# Exploring a minibinder against a serine hydrolase domain-containing protein

The target is a serine hydrolase domain-containing protein from leotiomyceta.

Target sequence: MRLLFLHGYQQSPSIIQEETGFLQPLLSQIVGEDVEFVYPAAPFPSTPRDTGEPTYSWWPEDGNEAYRKTFAHLSDILDRDGPFAGAVGFSQGATLASLVAALLEKPQAERPEELTSTHAPFRFVLSFSGYQEDDPRVQQYYEPGITTPILHFINSTDPILAEDRCMRLVNSCIDSDGRVVSYAGEGHRVPATKKAKMALGRFLEDVLEL

Starting binder sequence: DEEKKKIIEEIEEKLREMKKKYPGIKKNYILDDDDDDDDEVWIILLYSGEGESPETVRKMKEDFFEVMKLLRRLAA

Co-folded model of the target and the binder:
């Protein structure tokens, strides 16, 4: 089973791999087969870490054409490295994973022209602190609603991300088998707690009929 | 902690009320296991919109969001 893993704002493939190293073996155990992640780097450089380690974003705060370039980039990845059973994302990456899931449900005429891939809809999305993108250039893509099953992890005390933005993404989801997991946690990060692992197991067992 | 216990009881009551009100809710519950490696209280909502009006699902999600706000009080 292959999953697309989208890192957060000002992160990288290596950063998200280090921060979420528990996920690949855990998901392999839950699913009962090898799970492989593909970690694309986002196309826009952002502020390096103090160590000089490069970071990227899927769209900068003021990027007018950023969405078009990001959709073209992901279209190529879907064609080269697919098929993907689903996607996983953190923060901006989770928002993008959910947007791509919504777009793969649509006919080509309703997609941004840069997303040309004929990839099938995802079976699921794992959204770690995903939010609804407010930019009017992408708002239309949430209509009429997302039917792909999404597990939503929401930190009610996140210092960076308002939980009402996260709930707006939940409100865009109209299909059965939706799951929302909410907690009051420290910081802005992927939870690796026993409760997070239980929620992942229960969701995947339900969606994959294990 | 008496204050934490009271907030958890309020969450549990509201989740029970939602379960009665919204037939699309498959499961909703609280996870408060002090033996866990963290002290965090988690709330889970599993729902189906199948056979439900969009307005009913929206109201259900709004009610759940009000319960989520109570989690902030536990962290205070």
């Amino acid at each position: 089973m292959r999953l697309l893993f989208l890192h957060g704002y000002q992160q990288s493939p290596s950063i998200i791999q280090e921060e979420t190293g528990f996920l690949q073996p855990l998901l392999s155990q839950i699913v009962g087969e090898d799970v492989e992640f593909v970690y694309p780097a986002a196309p826009f450089p952002s502020t390096p870490r103090d160590t000089g380690e490069p970071t990227y974003s899927w769209w900068p705060e003021d990027g007018n054409e950023a969405y078009r370039k990001t959709f073209a980039h992901l279209s190529d990845i879907l064609d080269r490295d697919g098929p993907f059973a689903g996607a996983v994302g953190f923060s901006q990456g989770a928002t993008l994973a959910s947007l791509v899931a919504a777009l793969l449900e649509k006919p080509q005429a309703e997609r941004p022209e840069e997303l040309t891939s004929t990839h099938a809809p995802f079976r699921f999305v794992l959204s770690f602190s995903g939010y609804q993108e407010d930019d009017p250039r992408v708002q239309q893509y949430y209509e009429p609603g997302i039917t792909t099953p999404i597990l939503h992890f929401i930190n009610s005390t996140d210092p960076i991300l308002a939980e009402d933005r996260c709930m707006r993404l939940v409100n865009s989801c109209i299909d059965s088998d939706g799951r929302v997991v909410s907690y009051a946690g420290e910081g802005h990060r992927v939870p690796a707690t026993k409760k997070a692992k239980m929620a992942l197991g229960r969701f995947l067992e339900d969606v994959l009929e294990l | 902690d008496e204050e934490k216990k009271k907030i958890i009881e309020e969450i549990e009551e509201k989740l029970r009320e939602m379960k009665k009100k919204y037939p699309g809710i498959k499961k909703n519950y609280i996870l408060d296991d002090d033996d866990d490696d963290d002290d965090e209280v988690w709330i889970i909502l599993l729902y189906s919109g199948e056979g439900e009006s969009p307005e009913t699902v929206r109201k259900m999600k709004e009610d759940f969001f009000e319960v989520m706000k109570l989690l902030r009080r536990l962290a205070a």

All the structures and binding effects described here come from computation rather than experiment.

## Mutant 1: Y47L

The binder mutation Y47L is predicted to be very harmful. In the starting design, Y47 sits on the binder's second strand, where its backbone hydrogen-bonds to that of target G178 and it also packs against that glycine. With leucine, the complex cannot be modelled reliably, so there are no new contacts to compare. Glycine leaves the backbone exposed, and a flat ring may cover such a surface better than a branched side chain. The starting design is kept.

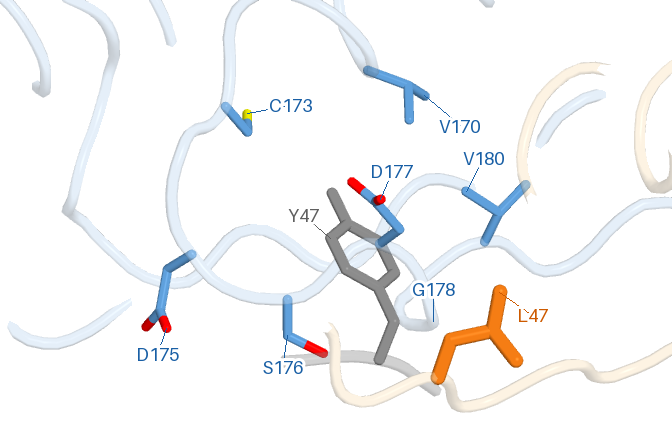
Y47L with target residues including D177, G178 and V180, the old side chain in gray, the new one in orange and the target's residues in blue. These views use one predicted model apiece and draw its polar contacts as dashes; a bond that most other predictions lack is treated as absent in the text.

## Mutant 2: W42E

W42E, on the same strand, is also predicted to do considerable harm. The tryptophan lies against target F153, V181, Y183, P191, K195 and A196, a largely nonpolar patch. Glutamate still reaches target Y183 and K195 and makes a hydrogen bond to T193, but it loses the rest. A smaller, charged side chain is probably a poor substitute for a broad ring on this surface, and the binder keeps W42.

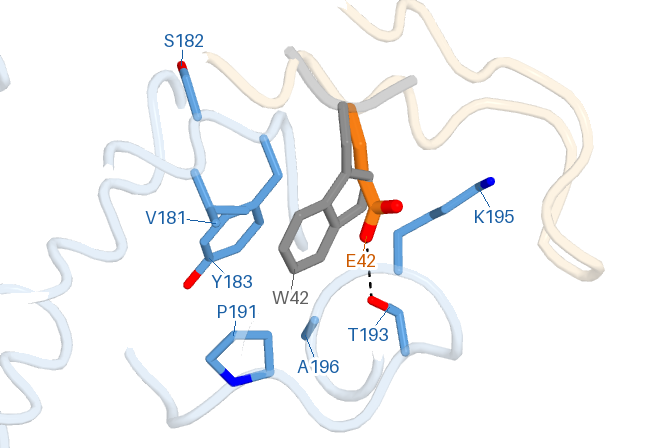
W42E among target V181, Y183, P191, T193, K195 and A196.

## Mutant 3: F65L and K69Q

Together, F65L and K69Q on the binder's second helix are predicted to be harmful. Binder F65 rests against target E163, D164 and M167, whereas leucine reaches only E163. Binder K69 just grazes target E163, and glutamine makes no lasting contact. Either reduced packing or the removal of a positive charge near acidic residues could be responsible. Neither mutation is kept.

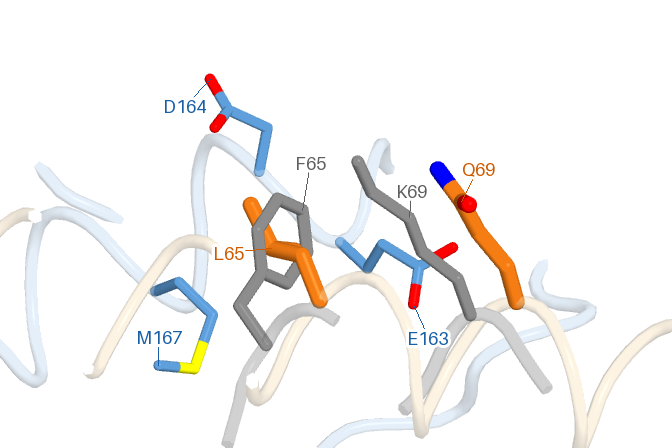
F65L and K69Q beside target E163, D164 and M167.

## Mutant 4: L46W

L46W, on the second strand, is predicted to be helpful. Leucine contacts only target R179, while tryptophan extends to A199 and R202 on a target helix as well. The larger ring probably helps by bridging the target's strand and helix, and an aromatic face is a good partner for arginine.

Elsewhere, binder V41 gains a backbone hydrogen bond with target A184, lengthening the strand pairing. The improvement comes despite some losses, including the salt bridge from binder K26 to target D177 and the hydrogen bond from binder Y29 to target R202. This mutant becomes the best design so far.

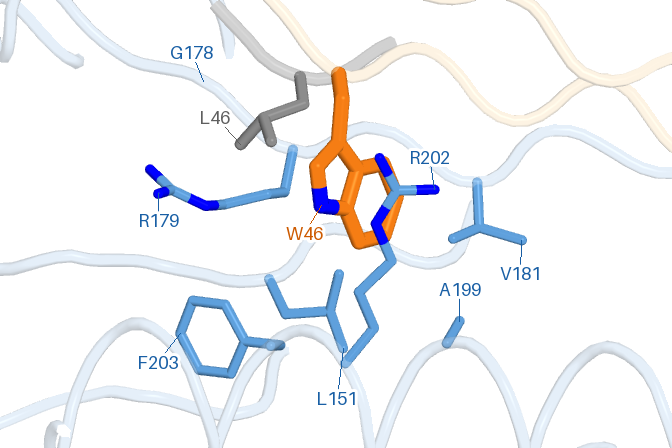
L46W with target residues including R179, A199, R202 and F203.

## Mutant 5: G49Y and L71H

Adding G49Y and L71H to the best design so far is predicted to be harmful. Binder G49, in the loop after the second strand, makes a backbone hydrogen bond with target S176. Tyrosine keeps it and adds contacts with target C173, I174 and D175. On the second helix, binder L71 lies against target S156, S182 and Y183; histidine loses S156 and hydrogen-bonds to S182.

The bond from binder V41 to target A184 also disappears. The blame cannot be divided between the mutations, but extra contacts evidently do not guarantee a better design. Both are dropped.

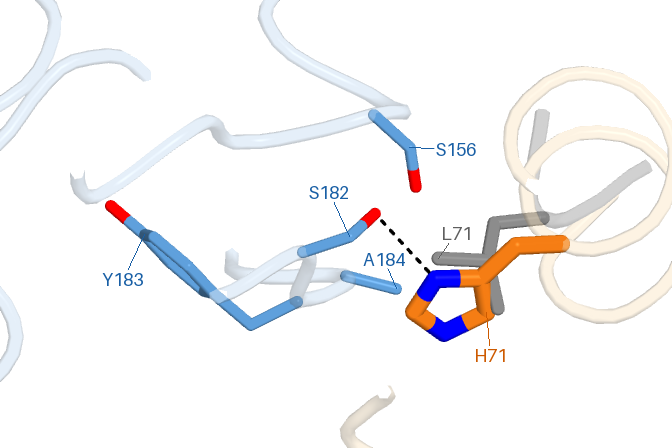
L71H beside target S156, S182, Y183 and A184.

## Mutant 6: L71K

On its own, L71K is predicted to be harmful. Lysine stays against target S182 but replaces leucine's packing on S156 and Y183 with hydrogen bonds to S156 and the Y183 backbone. Binder V41 again loses its bond to target A184, and binder W46 loses touch with target R202. The new polar bonds may not repay the cost of taking a charged group partly out of water. Leucine stays.

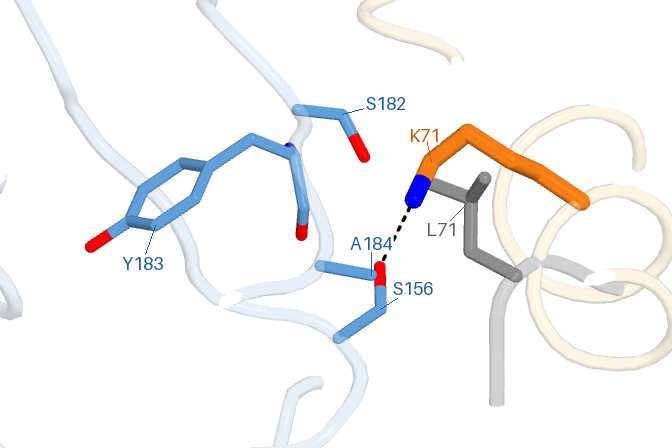
L71K beside target S156, S182, Y183 and A184.

## Mutant 7: I43R and E50D

The pair I43R and E50D is predicted to be very harmful. Binder I43 lies in the second strand and pairs its backbone with target S182, while binder E50, in the following loop, only brushes target S176. The mutant has no trustworthy modelled placement on the target. A long, charged residue might disrupt the pairing strand, although this mutant alone cannot separate the two changes. Neither is carried forward.

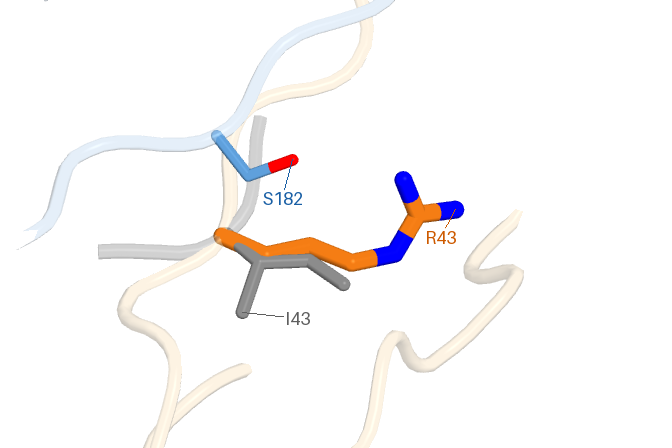
I43R next to target S182.

## Mutant 8: W46F and L71A

Substantial harm is predicted for W46F combined with L71A. Phenylalanine keeps the tryptophan's contacts with target R179 and R202 but no longer reaches A199. Alanine gives up all of leucine's packing against target S156, S182 and Y183. Both mutations shrink a nonpolar side chain at the interface, so lost packing is a plausible cause, though the share of each is unknown. The binder retains W46 and L71.

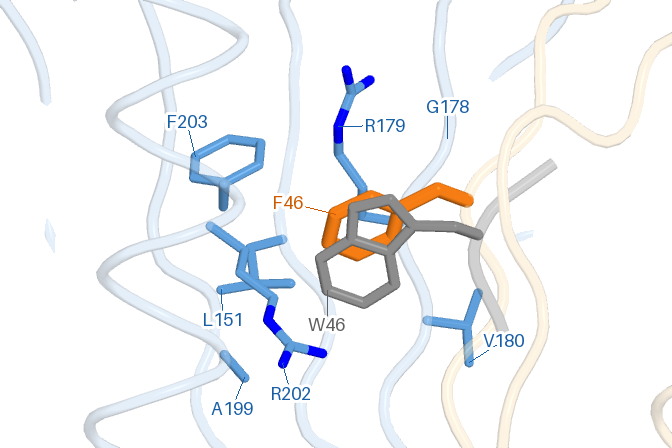
W46F with target residues including R179, A199, R202 and F203.

## Mutant 9: I30A and D32N

I30A and D32N, both on the binder's first strand, are predicted to be harmless, with no clear gain. Isoleucine only skims target M198 and R202, and alanine has no persistent contact. Aspartate is marginally in touch with target K195, and asparagine settles against it. The original side chains seem to contribute little in this design, and the best design so far is unchanged.

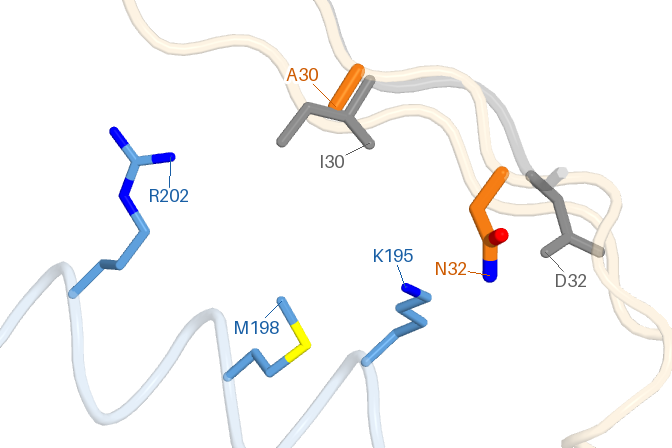
I30A and D32N near target K195, M198 and R202.

## Mutant 10: N28E and D39A

Making N28E and D39A together is predicted to be helpful. On the first strand, binder N28 hardly reaches target R202, but the longer, negatively charged glutamate forms a salt bridge with it. Binder position 39 lies in the acidic loop between the strands and has no stable target contact as either aspartate or alanine.

The salt bridge is the visible explanation, but removing a charge from a crowded acidic loop could also help, and neither mutation is tested alone. Both join L46W in the best design so far.

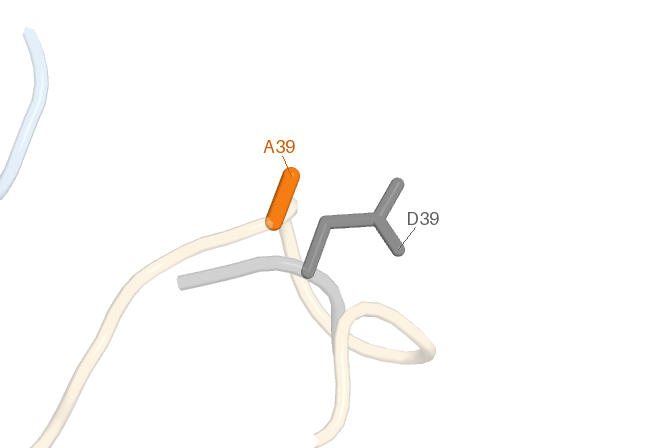
D39A, with no target residue near enough to be drawn.

## Mutant 11: I30Y and D38E

I30Y with D38E is predicted to be harmful. Binder I30 only grazes target M198, whereas tyrosine hydrogen-bonds to target R202. In the acidic loop, binder D38 sits against target T193, while glutamate makes just glancing contact with R189 and T193. The loop may fit less well, or the tyrosine may crowd an arginine already paired with binder E28. Both mutations are set aside.

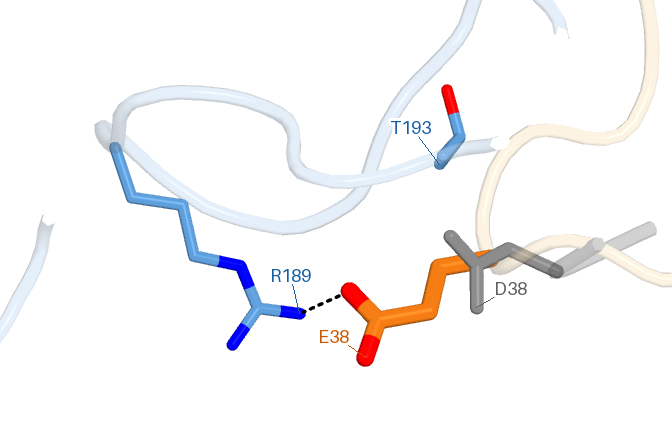
D38E near target R189 and T193.

## Mutant 12: E50D

By itself, E50D is predicted to be harmless, leaving the design about where it was. Glutamate and aspartate both brush target S176, and the shorter side chain keeps the negative charge. This points to I43R as the likelier source of trouble in mutant 7, although that mutant was made before N28E and D39A. With no gain on offer, the binder keeps E50.

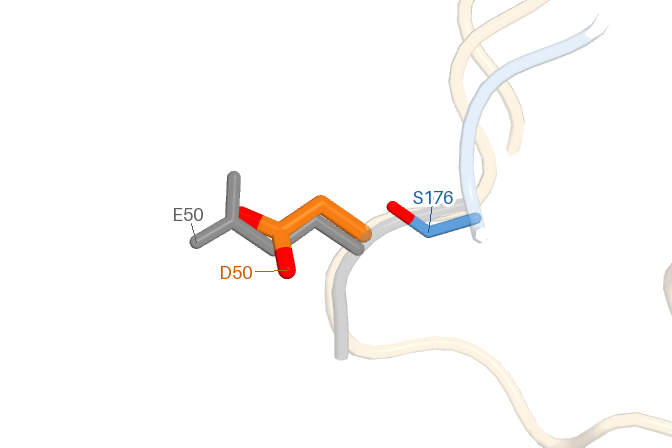
E50D next to target S176.

## Mutant 13: D37Y

In the acidic loop, D37Y is predicted to be very harmful. The aspartate nestles against target T193 and K194 and hydrogen-bonds to the K194 backbone. Tyrosine holds no steady contact with the target. A short, negatively charged hydrogen-bond acceptor seems well suited to this spot beside a lysine, and a bulky neutral ring apparently cannot do the same job. Aspartate stays.

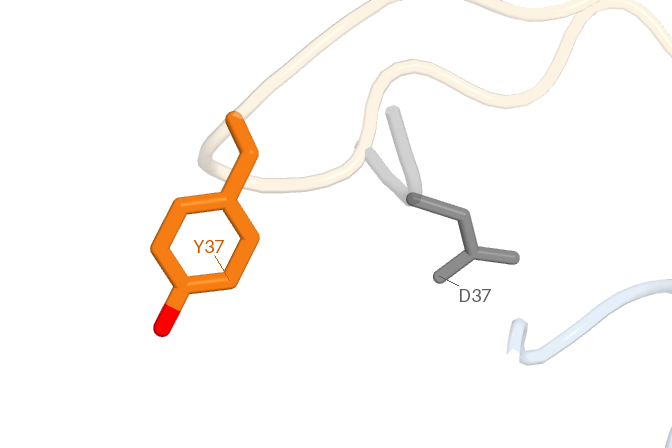
D37Y, with the old binder laid onto the new pose and no target residue near enough to be drawn.

## Mutant 14: E50A

The prediction for E50A is strongly harmful. Glutamate only skims target S176 and alanine only skims target D175, so the local contacts do not explain the size of the effect. Farther away, binder D32 loses its salt bridge with target K195, and binder V41 loses its backbone bond with target A184. Since aspartate is tolerated here and alanine is not, the negative charge may matter indirectly, perhaps by shaping the loop. The mutation is not kept.

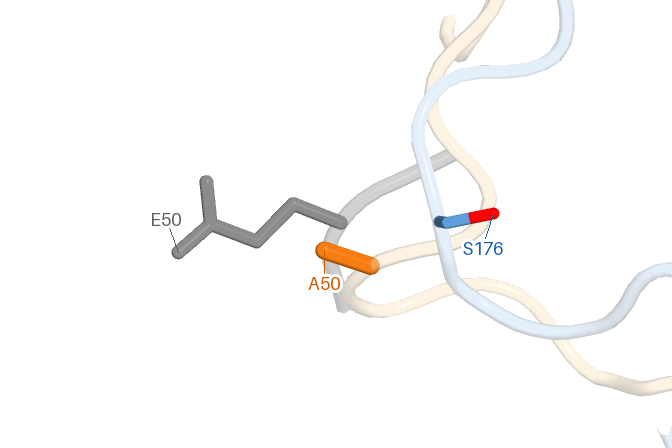
E50A next to target S176.

## Mutant 15: E40P and I44M

E40P and I44M together are predicted to be harmless but no real improvement. At binder position 40, just before the second strand, glutamate and proline alike barely meet target A184. Within the strand, methionine preserves isoleucine's contact with target V181 and also reaches M198. Exchanging one nonpolar side chain for another seems acceptable there, at least in this pairing. The best design so far stays as it is.

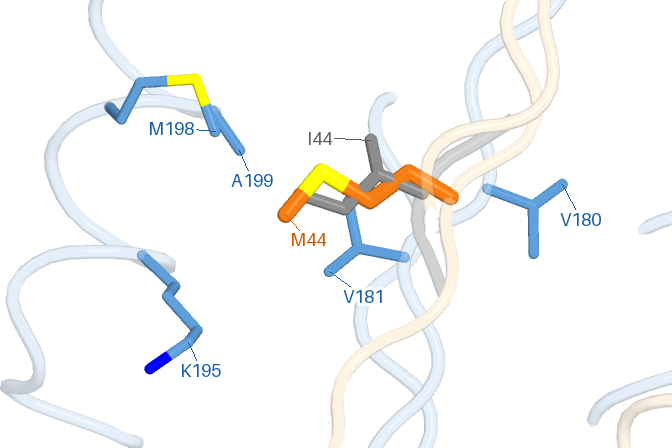
I44M with target residues including V181, M198 and A199.

## Mutant 16: D38E and P54R

Combining D38E with P54R is predicted to be harmful. Glutamate loses the aspartate's contact with target T193. Binder P54, on the second helix, has no regular target contact, and arginine only grazes target P144 and I174. Both mutants containing D38E loosen the contact with target T193 and fare worse, which hints that the shorter acid fits better. However, D38E is never tested alone, and replacing a proline could alter the binder's own shape. Neither change is adopted.

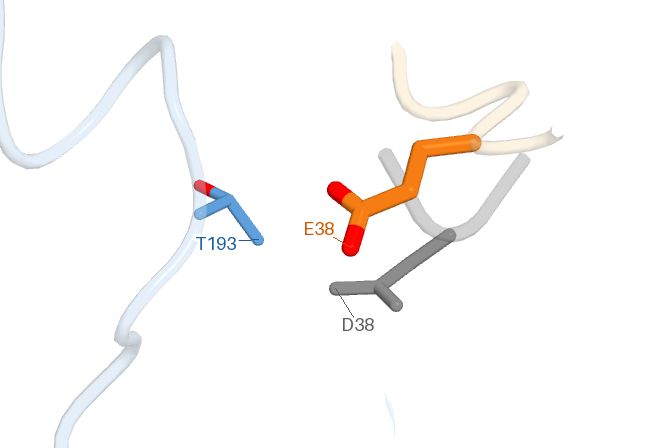
D38E next to target T193.

## Mutant 17: L74I

L74I, near the end of the second helix, is predicted to be very harmful. Leucine rests on target A184, whereas isoleucine makes no lasting contact, and the salt bridge from binder D32 to target K195 is lost too. The two side chains are the same size, but isoleucine branches closer to the backbone, which changes its reach and suits a helix less well. That may account for part of this large effect. Leucine is retained.

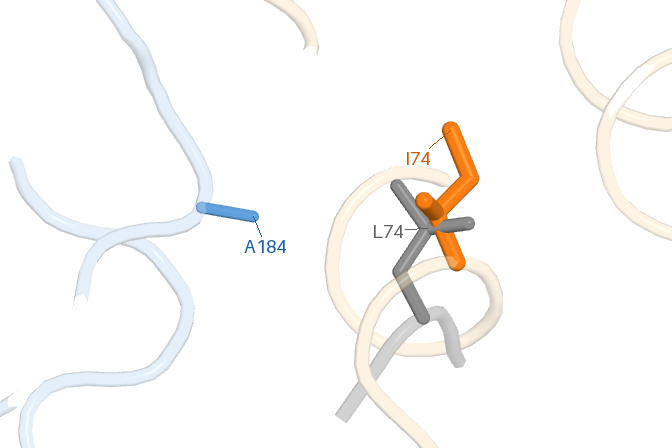
L74I next to target A184.

## Mutant 18: G49N

G49N is predicted to do serious harm. Glycine's backbone-to-backbone bond with target S176 gives way to hydrogen bonds from asparagine to the backbone of target I174 and S176. On the first strand, binder E28 and D32 lose their salt bridges with target R202 and K195, as binder Y29 and L31 make contact instead.

Glycine may permit a loop shape that larger residues disturb. That would also fit G49Y in mutant 5, although L71H accompanied it. The binder keeps G49.

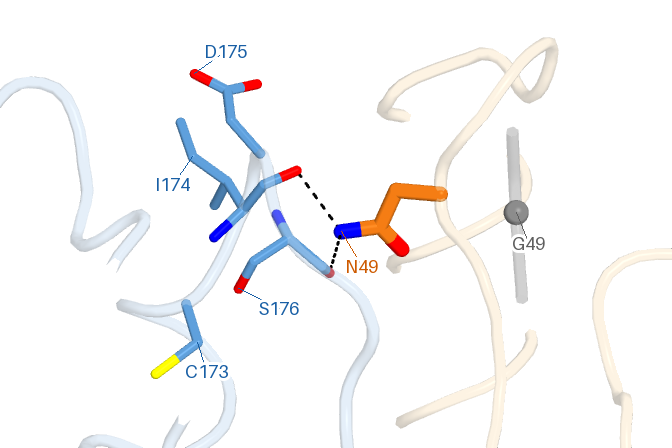
G49N beside target C173, I174, D175 and S176.

## The final design

The best design overall is mutant 10, which carries N28E, D39A and L46W. It is predicted to be far better than the starting design, and its interface is modelled with confidence.

Final binder sequence: DEEKKKIIEEIEEKLREMKKKYPGIKKEYILDDDDDDDAEVWIILWYSGEGESPETVRKMKEDFFEVMKLLRRLAA

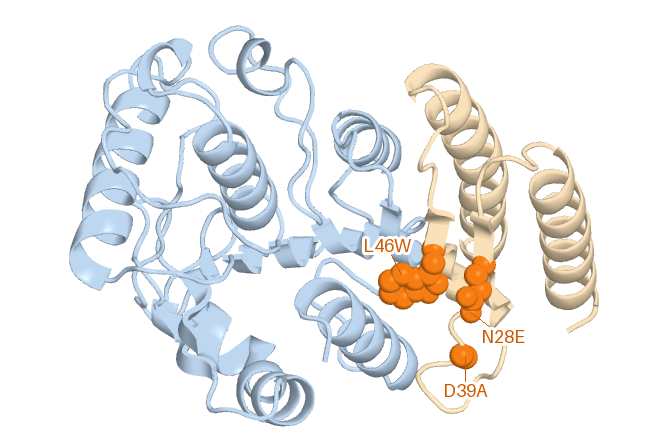
The whole final complex, with the target in pale blue, the binder in pale orange and the side chains changed by N28E, D39A and L46W as orange spheres.

## What this target wants from a binder

The predictions favor a binder strand that pairs with the target's own. Binder V41, I43, L45, Y47 and G49 make backbone hydrogen bonds with target A184, S182, V180, G178 and S176, respectively. Large aromatic side chains are favored along it: binder W42 on the patch around target V181, Y183 and P191, binder W46 against target R179, A199, R202 and F203, and binder Y47 over target G178.

On the second helix, the predictions favor keeping the nonpolar packing of binder F65 on target M167, binder L71 on target S156, S182 and Y183, and binder L74 on target A184. Acidic residues suit the target's basic helix, with binder E28 facing target R202 and binder D37 beside target K194, although the benefit of E28 is seen only together with D39A.

The predictions argue against replacing the binder's W42 with an acid, Y47 with leucine, L71 with lysine, L74 with isoleucine or D37 with a bulky ring, and probably against arginine at position 43. They favor leaving glycine at binder position 49 and an acid at 50. Above all, they give little support to adding a hydrogen bond at the expense of existing packing or strand pairing.